Researcher: Which surface does this nanobody cover on its target, a mechanosensitive ion channel family protein from Pseudomonadota?

The target sequence is: DHRPLYIPNSVFSSISVENPGRMTNRRIETELGLRYEDSDKVGVIVEDIRTMLQQNDKIDTKQTLLVYFNQFADSSLNIMEYCFTKTTVWAEWLDSQQEVYLKMIDIVHQNGADFAFPSQTVYIEKSSPVSP

The starting nanobody is: DVQLVESGGGLVQPGGSLRLSCAASGFTSGIYLMGWFRQAPGKEREFIGAIFWRSGKPFYAVSVKGRFTISRDNSKNTLYLQMNSLRPEDTAVYYCAAERDVPSGGGLTELYWGQGTLVTVSS

Computed backbone of the complex, before any changes:
């Protein structure tokens, strides 16, 4: 038998065991901070993200799936996102997570919104020396 | 071992109320999130709502908002679903689910499901 028989140890821990009430899963959970000036867009962004996740074939839509505007933070309007991938394989989960994050960024921009400074902002690079 | 045991299902008339319980045991590291799902005959499993255990903050599906309330009792490790203004379309097997509170390394987590409790809304 020349086929790989075993998954690496790190992936092995994600394989469901034979226990009727137990499943091992991988979660994608994050929080987006939108600018307060985009307050009128928060609702549609929440719904677009939820729809994207519900239609994404890498997401287990039979498990908990939460997308909500859940906090007025100091400098941002926060949307929480919480879901599970169908895969338990670490590398496939990383791929799925990146895809979800990139699609969330696209949804934010497509609705004319952007991320709040500085909790979701780009580092401002200058020609001065690196700060300590 | 970890167990989730639902109870409180039964037959109720339209417009009535029913309270479901889900007793959790064996969660030595604690509970991160618990929630309710239901599955009507011939339908896919439907999310009802969930509660983050530490904060007690609940979230609800649109289909049940305003009629159902999720709560928990930390001292008894018990999740509740209060269902009011019940309709025949609420007839389903109701399932409790829980996520164990573990460090989120690579998103890895453990999910547990109960056996379900039947709710029938019928005149």
């Amino acid at each position: 038998d020349h086929r790989p028989l075993y998954i690496p140890n790190s992936v092995f821990s994600s394989i469901s065991v034979e226990n009727p009430g137990r499943m091992t899963n991988r979660r994608i959970e994050t929080e987006l901070g939108l600018r307060y000036e985009d307050s009128d867009k928060v609702g549609v962004i929440v719904e677009d993200i939820r729809t994207m996740l519900q239609q994404n074939d890498k997401i287990d839509t039979k498990q908990t799936l939460l997308v909500y505007f859940n906090q007025f933070a100091d400098s941002s309007l926060n949307i929480m996102e919480y879901c599970f991938t169908k895969t338990t394989v670490w590398a496939e989960w990383l791929d799925s997570q990146q895809e979800v994050y990139l699609k969330m960024i696209d949804i934010v921009h497509q609705n004319g919104a952007d991320f709040a400074f500085p909790s979701q902002t780009v580092y401002i690079e200058k020609s001065s020396p690196v700060s300590p | 071992d970890v167990q989730l045991v639902e109870s409180g299902g039964g037959l109720v008339q339209p417009g009535g109320s029913l309270r479901l319980s889900c007793a959790a045991s064996g969660f030595t590291s604690g509970i991160y999130l618990m929630g309710w799902f239901r599955q009507a005959p011939g339908k896919e499993r439907e999310f009802i709502g969930a509660i983050f255990w530490r904060s007690g903050k609940p979230f609800y599906a649109v289909s049940v908002k305003g009629r159902f309330t999720i709560s928990r009792d930390n001292s008894k490790n018990t999740l509740y679903l209060q269902m009011n203004s019940l309709r025949p379309e609420d007839t389903a097997v109701y399932y409790c689910a829980a996520e164990r509170d573990v460090p989120s390394g690579g998103g890895l987590t453990e999910l547990y499901w109960g056996q379900g409790t039947l709710v029938t809304v019928s005149s």

Modeller: It covers several strands and nearby loops, with CDR3 pairing backbone to backbone along the target's Met23 to Arg27. Numbering is sequential along each chain, not an antibody scheme. Every structure and binding effect here is computed rather than measured.

Researcher: What does L108V+Y112T do?

Modeller: Binder Leu108 rests against the target's Thr24 and Arg26, and binder Tyr112 against its Arg22. The mutant ranks far worse than the start. No reliable pose emerges; the shorter side chains may cover that strand poorly.

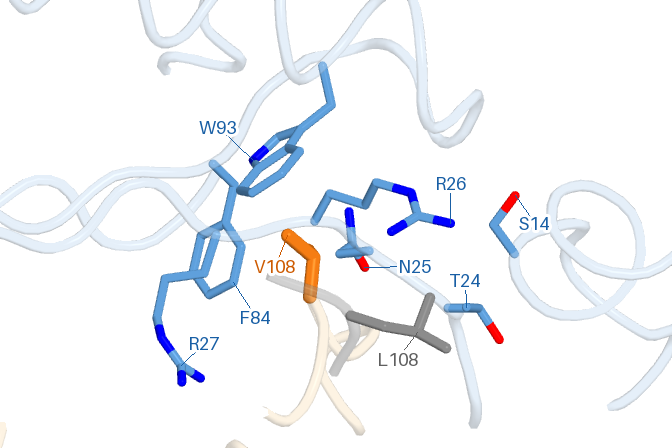
L108V laid onto the earlier pose near target Thr24 and Arg26, with the old side chain gray, the new orange and target residues blue. These views use one predicted model apiece and draw its polar contacts as dashes; the text follows the consensus of the predictions, so the two can differ.

Researcher: And G105L+L111R?

Modeller: Binder Gly105 grazes target Arg26, while binder Leu111 pairs with the target's Met23 backbone and touches its Asn25 and Phe84. This is a predicted gain and becomes the current lead. Arg111 keeps the pairing and hydrogen-bonds to target Gln63 and Thr64, and the Leu105 backbone bonds to target Arg26. Either mutation could be responsible.

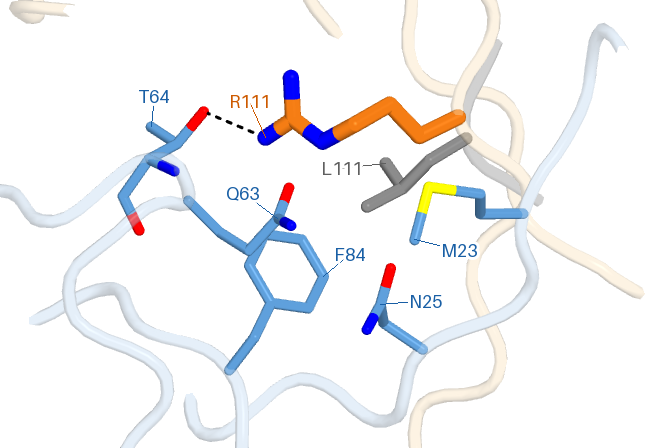
L111R beside target Met23, Gln63 and Thr64.

Researcher: How about E99K+T109S?

Modeller: Binder Glu99 hydrogen-bonds to target Thr64 and Tyr82, binder Thr109 to target Asn25 and Arg27, and both touch target Phe84. The predicted loss is large, leaving no trustworthy pose. A positive charge near Arg27 may be unwelcome, though threonine's lost methyl could also matter.

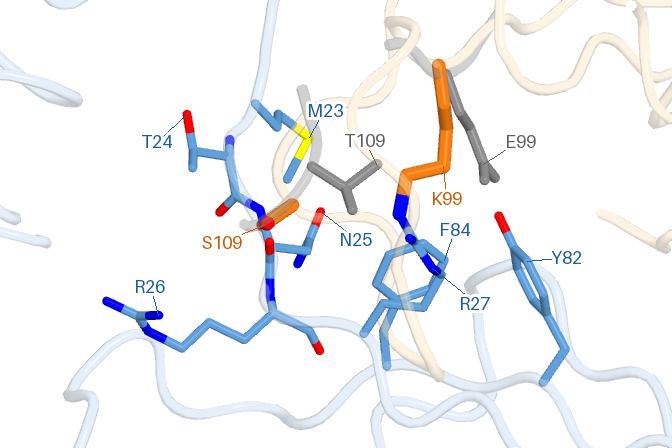
E99K+T109S laid onto the earlier pose near target Arg27, Tyr82 and Phe84.

Researcher: What happens with G106R?

Modeller: Binder Gly106 bonds through its backbone to target Arg26. The modelled interaction gets weaker. Arginine keeps that bond and reaches target Trp90 and Trp93, but the pose shifts, perhaps to accommodate a long, positive side chain beside Arg26.

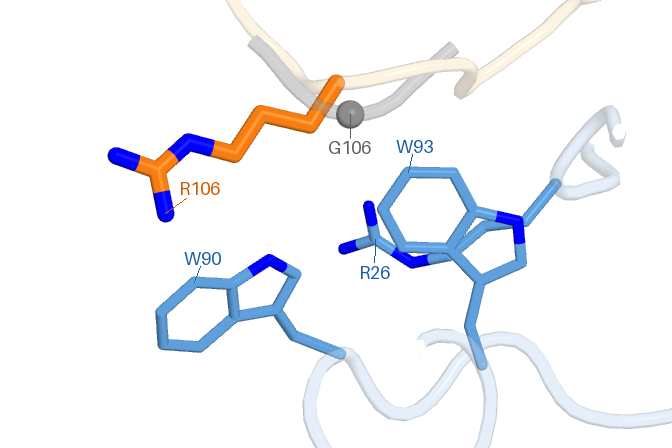
G106R near target Arg26, Trp90 and Trp93, with the old binder laid onto the new pose.

Researcher: And V102F+E110Y?

Modeller: Binder Val102 has no consistent contact, and binder Glu110 only brushes target Met23 and Thr24. The pair ranks far worse. There is no dependable pose, and those sparse contacts don't explain the loss.

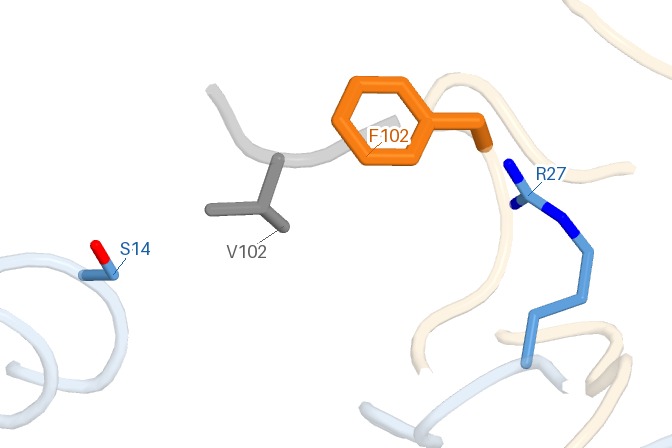
V102F laid onto the earlier pose near target Ser14 and Arg27.

Researcher: What about S104G+G106P?

Modeller: Binder Ser104 makes no lasting contact, and Gly106 has its backbone bond to target Arg26. The modelled interaction gets stronger, making this the current lead. Pro106 keeps the bond and lies against target Trp90 and Trp93, while Gly104 stays free. Binder Leu108 gains target Thr88, though Leu105 loses its backbone bond. Proline's compact ring plausibly suits the tryptophans and steadies the loop, but its effect isn't isolated.

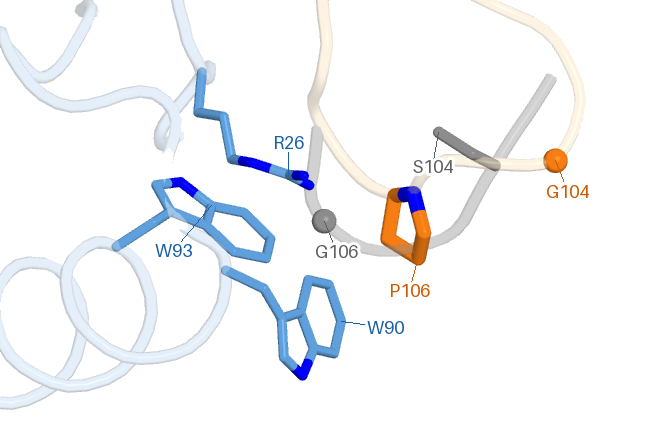
S104G+G106P near target Arg26, Trp90 and Trp93, with the old binder laid onto the new pose.

Researcher: How does Y112D fare?

Modeller: Binder Tyr112 leans on target Arg22. The mutation is predicted to be harmless, ranking about level, and isn't kept. Aspartate forms a salt bridge with that arginine, apparently an even trade for aromatic packing.

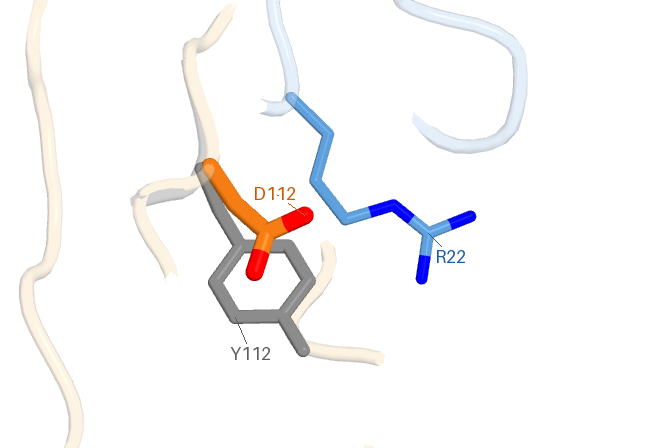
Y112D beside target Arg22, with the old binder laid onto the new pose.

Researcher: And P106G+T109A?

Modeller: Binder Pro106 touches both target tryptophans, and the Thr109 side chain engages target Arg27 and Phe84. A large predicted loss follows. Both positions keep their backbone bonds but lose those side-chain contacts, suggesting that backbone pairing alone is insufficient.

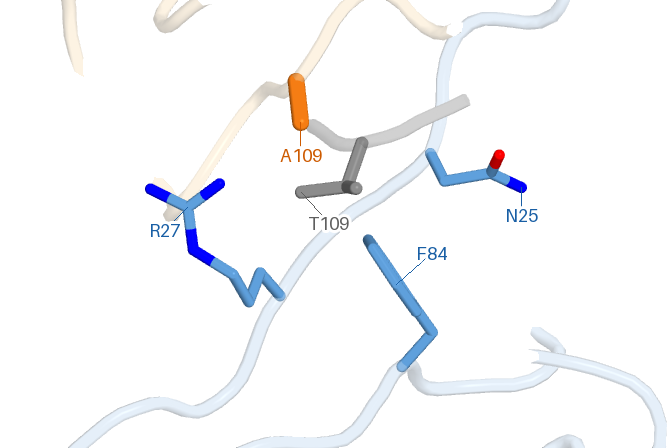
T109A beside target Asn25, Arg27 and Phe84.

Researcher: What does F59Y+L105G do?

Modeller: Phe59, in CDR2, sits against target Tyr68, Asn70 and Met80, while binder Leu105 hardly reaches target Arg26. This mutant ranks better and becomes the current lead. Tyr59 also touches target Leu66, Gly105 skims target Arg26 and Trp90, and the binder's Gly104 backbone bonds to Arg26. Broader packing, a more pliable loop, or both may contribute.

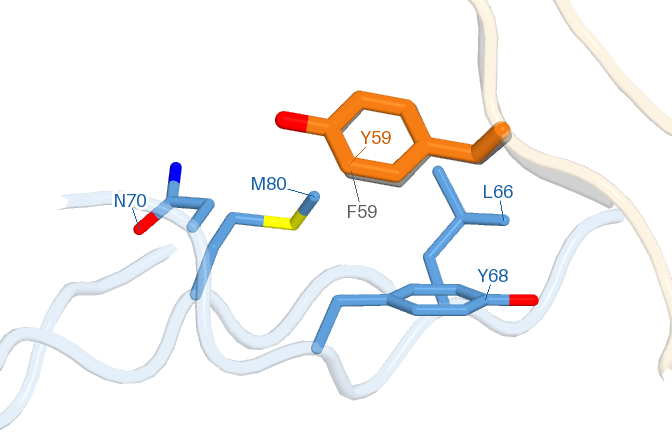
F59Y among target Leu66, Tyr68, Asn70 and Met80.

Researcher: And D101Y+P106V?

Modeller: Binder Asp101 forms a salt bridge with target Arg27, and Pro106 meets the target tryptophans. The modelled interaction gets much weaker. Tyr101 touches Arg27 without pairing charges, Val106 misses target Trp90, and binder Tyr32 loses target Glu29. Any of these could be costly.

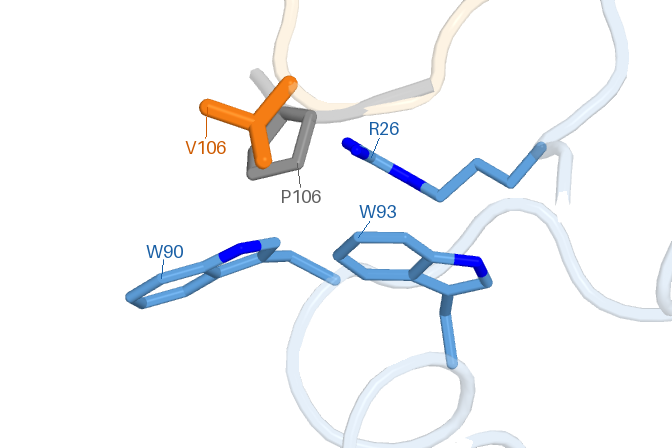
P106V beside target Arg26, Trp90 and Trp93.

Researcher: What about G107Y?

Modeller: Binder Gly107 pairs with the backbone of target Arg27. The ranking is essentially unchanged, so glycine stays. Tyrosine preserves the pairing and adds packing against target Arg27 and Trp93, so there seems to be room for a ring but little reward.

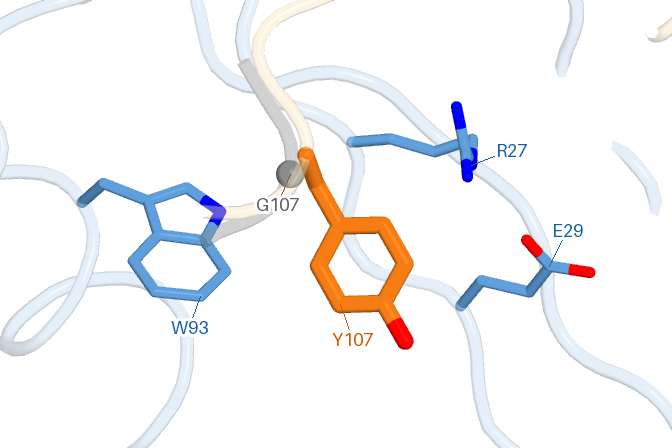
G107Y near target Arg27, Glu29 and Trp93.

Researcher: How does Y59K+G105L compare?

Modeller: Binder Tyr59 covers target Leu66, Tyr68, Asn70 and Met80, while Gly105 makes only glancing contacts. The pair is predicted to be harmful. Lys59 hydrogen-bonds to Asn70 but gives up Met80. In CDR3, Gly104 loses its bond, Pro106 one tryptophan and Glu110 its salt bridge, so either site may be to blame.

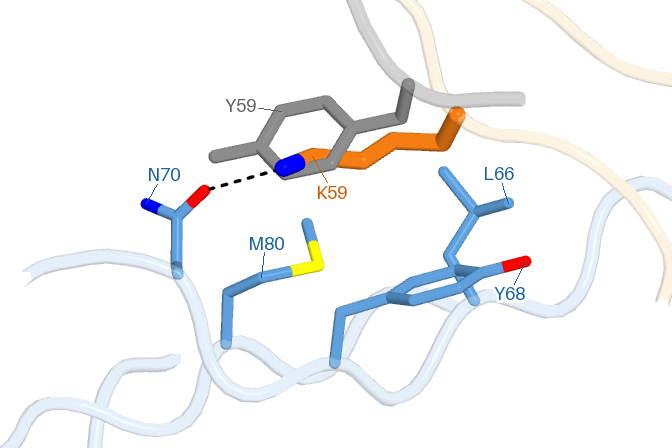
Y59K among target Leu66, Tyr68, Asn70 and Met80.

Researcher: And Y32F+Y112V?

Modeller: Tyr32, in CDR1, touches target Arg27, Glu29 and Tyr82, hydrogen-bonding to Glu29; binder Tyr112 meets target Arg22. This ranks worse. Phe32 loses Glu29, while Val112 still reaches Arg22. The missing hydroxyl at 32 is a likely cause, though valine may contribute.

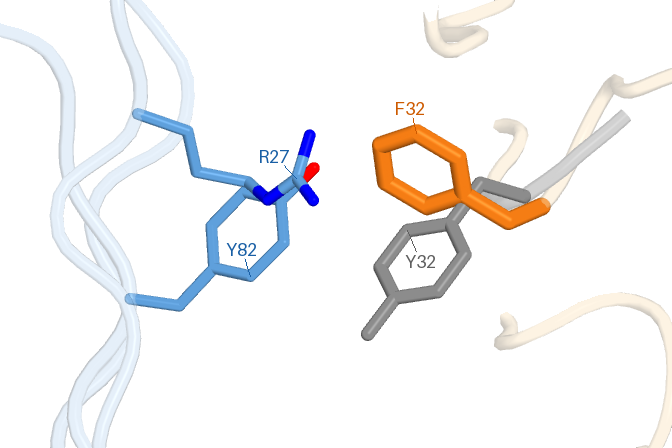
Y32F near target Arg27 and Tyr82, with the old binder laid onto the new pose.

Researcher: What happens with G105A+E110Q?

Modeller: Binder Gly105 brushes target Arg26 and Trp90, and binder Glu110 has a salt bridge to target Arg22. The predicted effect is neutral, and the current lead stands. Ala105 grazes Arg26, and Gln110 merely skims target Met23 and Thr24, so that bridge appears dispensable.

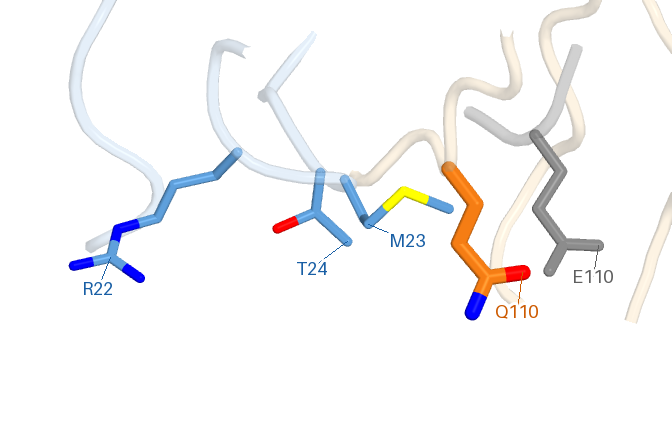
E110Q near target Arg22, Met23 and Thr24.

Researcher: And Y32L+Y59R?

Modeller: Binder Tyr32 spans target Arg27, Glu29 and Tyr82, and Tyr59 covers the patch around target Met80. The mutant ranks far worse. Leu32 retains only Arg27, and Arg59, like lysine, bonds to target Asn70 but loses Met80. Both sites may prefer a broad aromatic face.

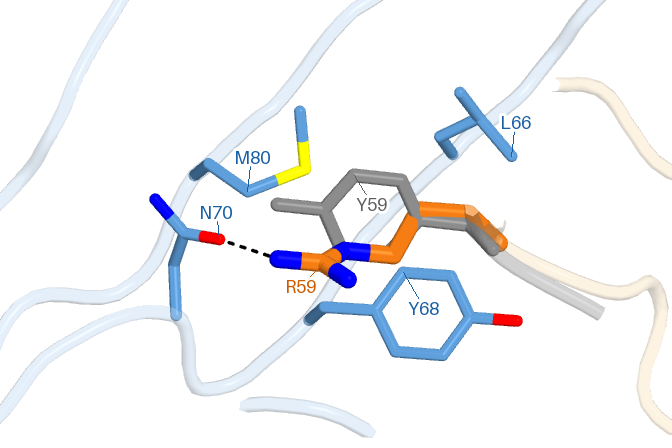
Y59R among target Leu66, Tyr68, Asn70 and Met80.

Researcher: What does R111W do?

Modeller: Binder Arg111 bonds to the target's Gln63 and its Met23 backbone. The mutation is predicted to be very harmful. Tryptophan keeps the backbone pairing and touches target Asn25, Gln63, Thr64 and Phe84, but binder Glu99 loses its bond to Thr64 and binder Tyr32 loses some packing. The rigid bulk probably disturbs the surrounding fit.

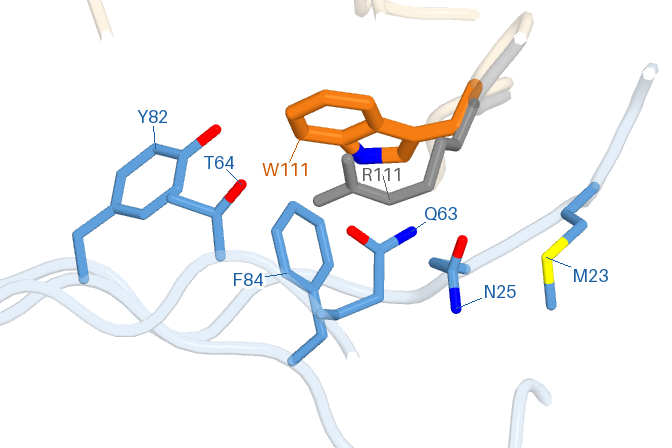
R111W among target Asn25, Gln63, Thr64 and Phe84.

Researcher: And R111S?

Modeller: This replaces the same arginine, bonded to target Met23 and Gln63. It brings a predicted gain and becomes the current lead. Serine keeps only the Met23 pairing, while the binder's framework Arg45 now touches target Lys62 and bonds to its backbone. A small side chain may let the framework settle closer.

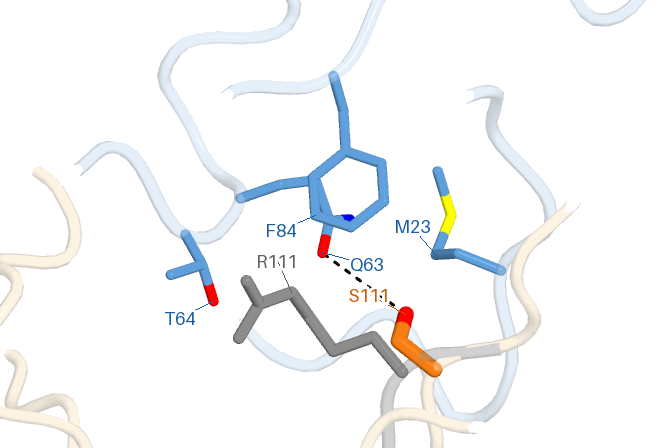
R111S near target Met23, Gln63, Thr64 and Phe84.

Researcher: Which design ranks best overall?

Modeller: The one carrying F59Y+S104G+G106P+L111S relative to the start. It ranks far better than the start, with a confidently predicted interface.

Its sequence is: DVQLVESGGGLVQPGGSLRLSCAASGFTSGIYLMGWFRQAPGKEREFIGAIFWRSGKPYYAVSVKGRFTISRDNSKNTLYLQMNSLRPEDTAVYYCAAERDVPGGPGLTESYWGQGTLVTVSS

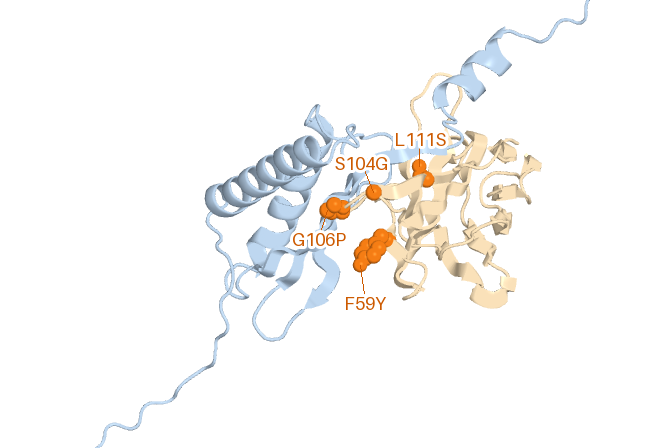
The whole final complex, with the target pale blue, the binder pale orange and side chains differing from the start as orange spheres.

Researcher: What does this target want from a binder?

Modeller: The predictions favor backbone pairing from binder positions 107, 109, 111 and 113 to target Arg27, Asn25, Met23 and Gly21. Around that, they favor small serine at 111, proline at 106 against the target tryptophans with glycines before it, and tyrosines at 32 and 59. They also support keeping the binder's acidic Glu99 and Asp101 and its Leu108 and Thr109, though most of this evidence comes from paired mutations. Binder positions 107 and 112 show some tolerance. The predictions disfavor tryptophan at 111, arginine at 106, and probably positive charges at 59 and 99.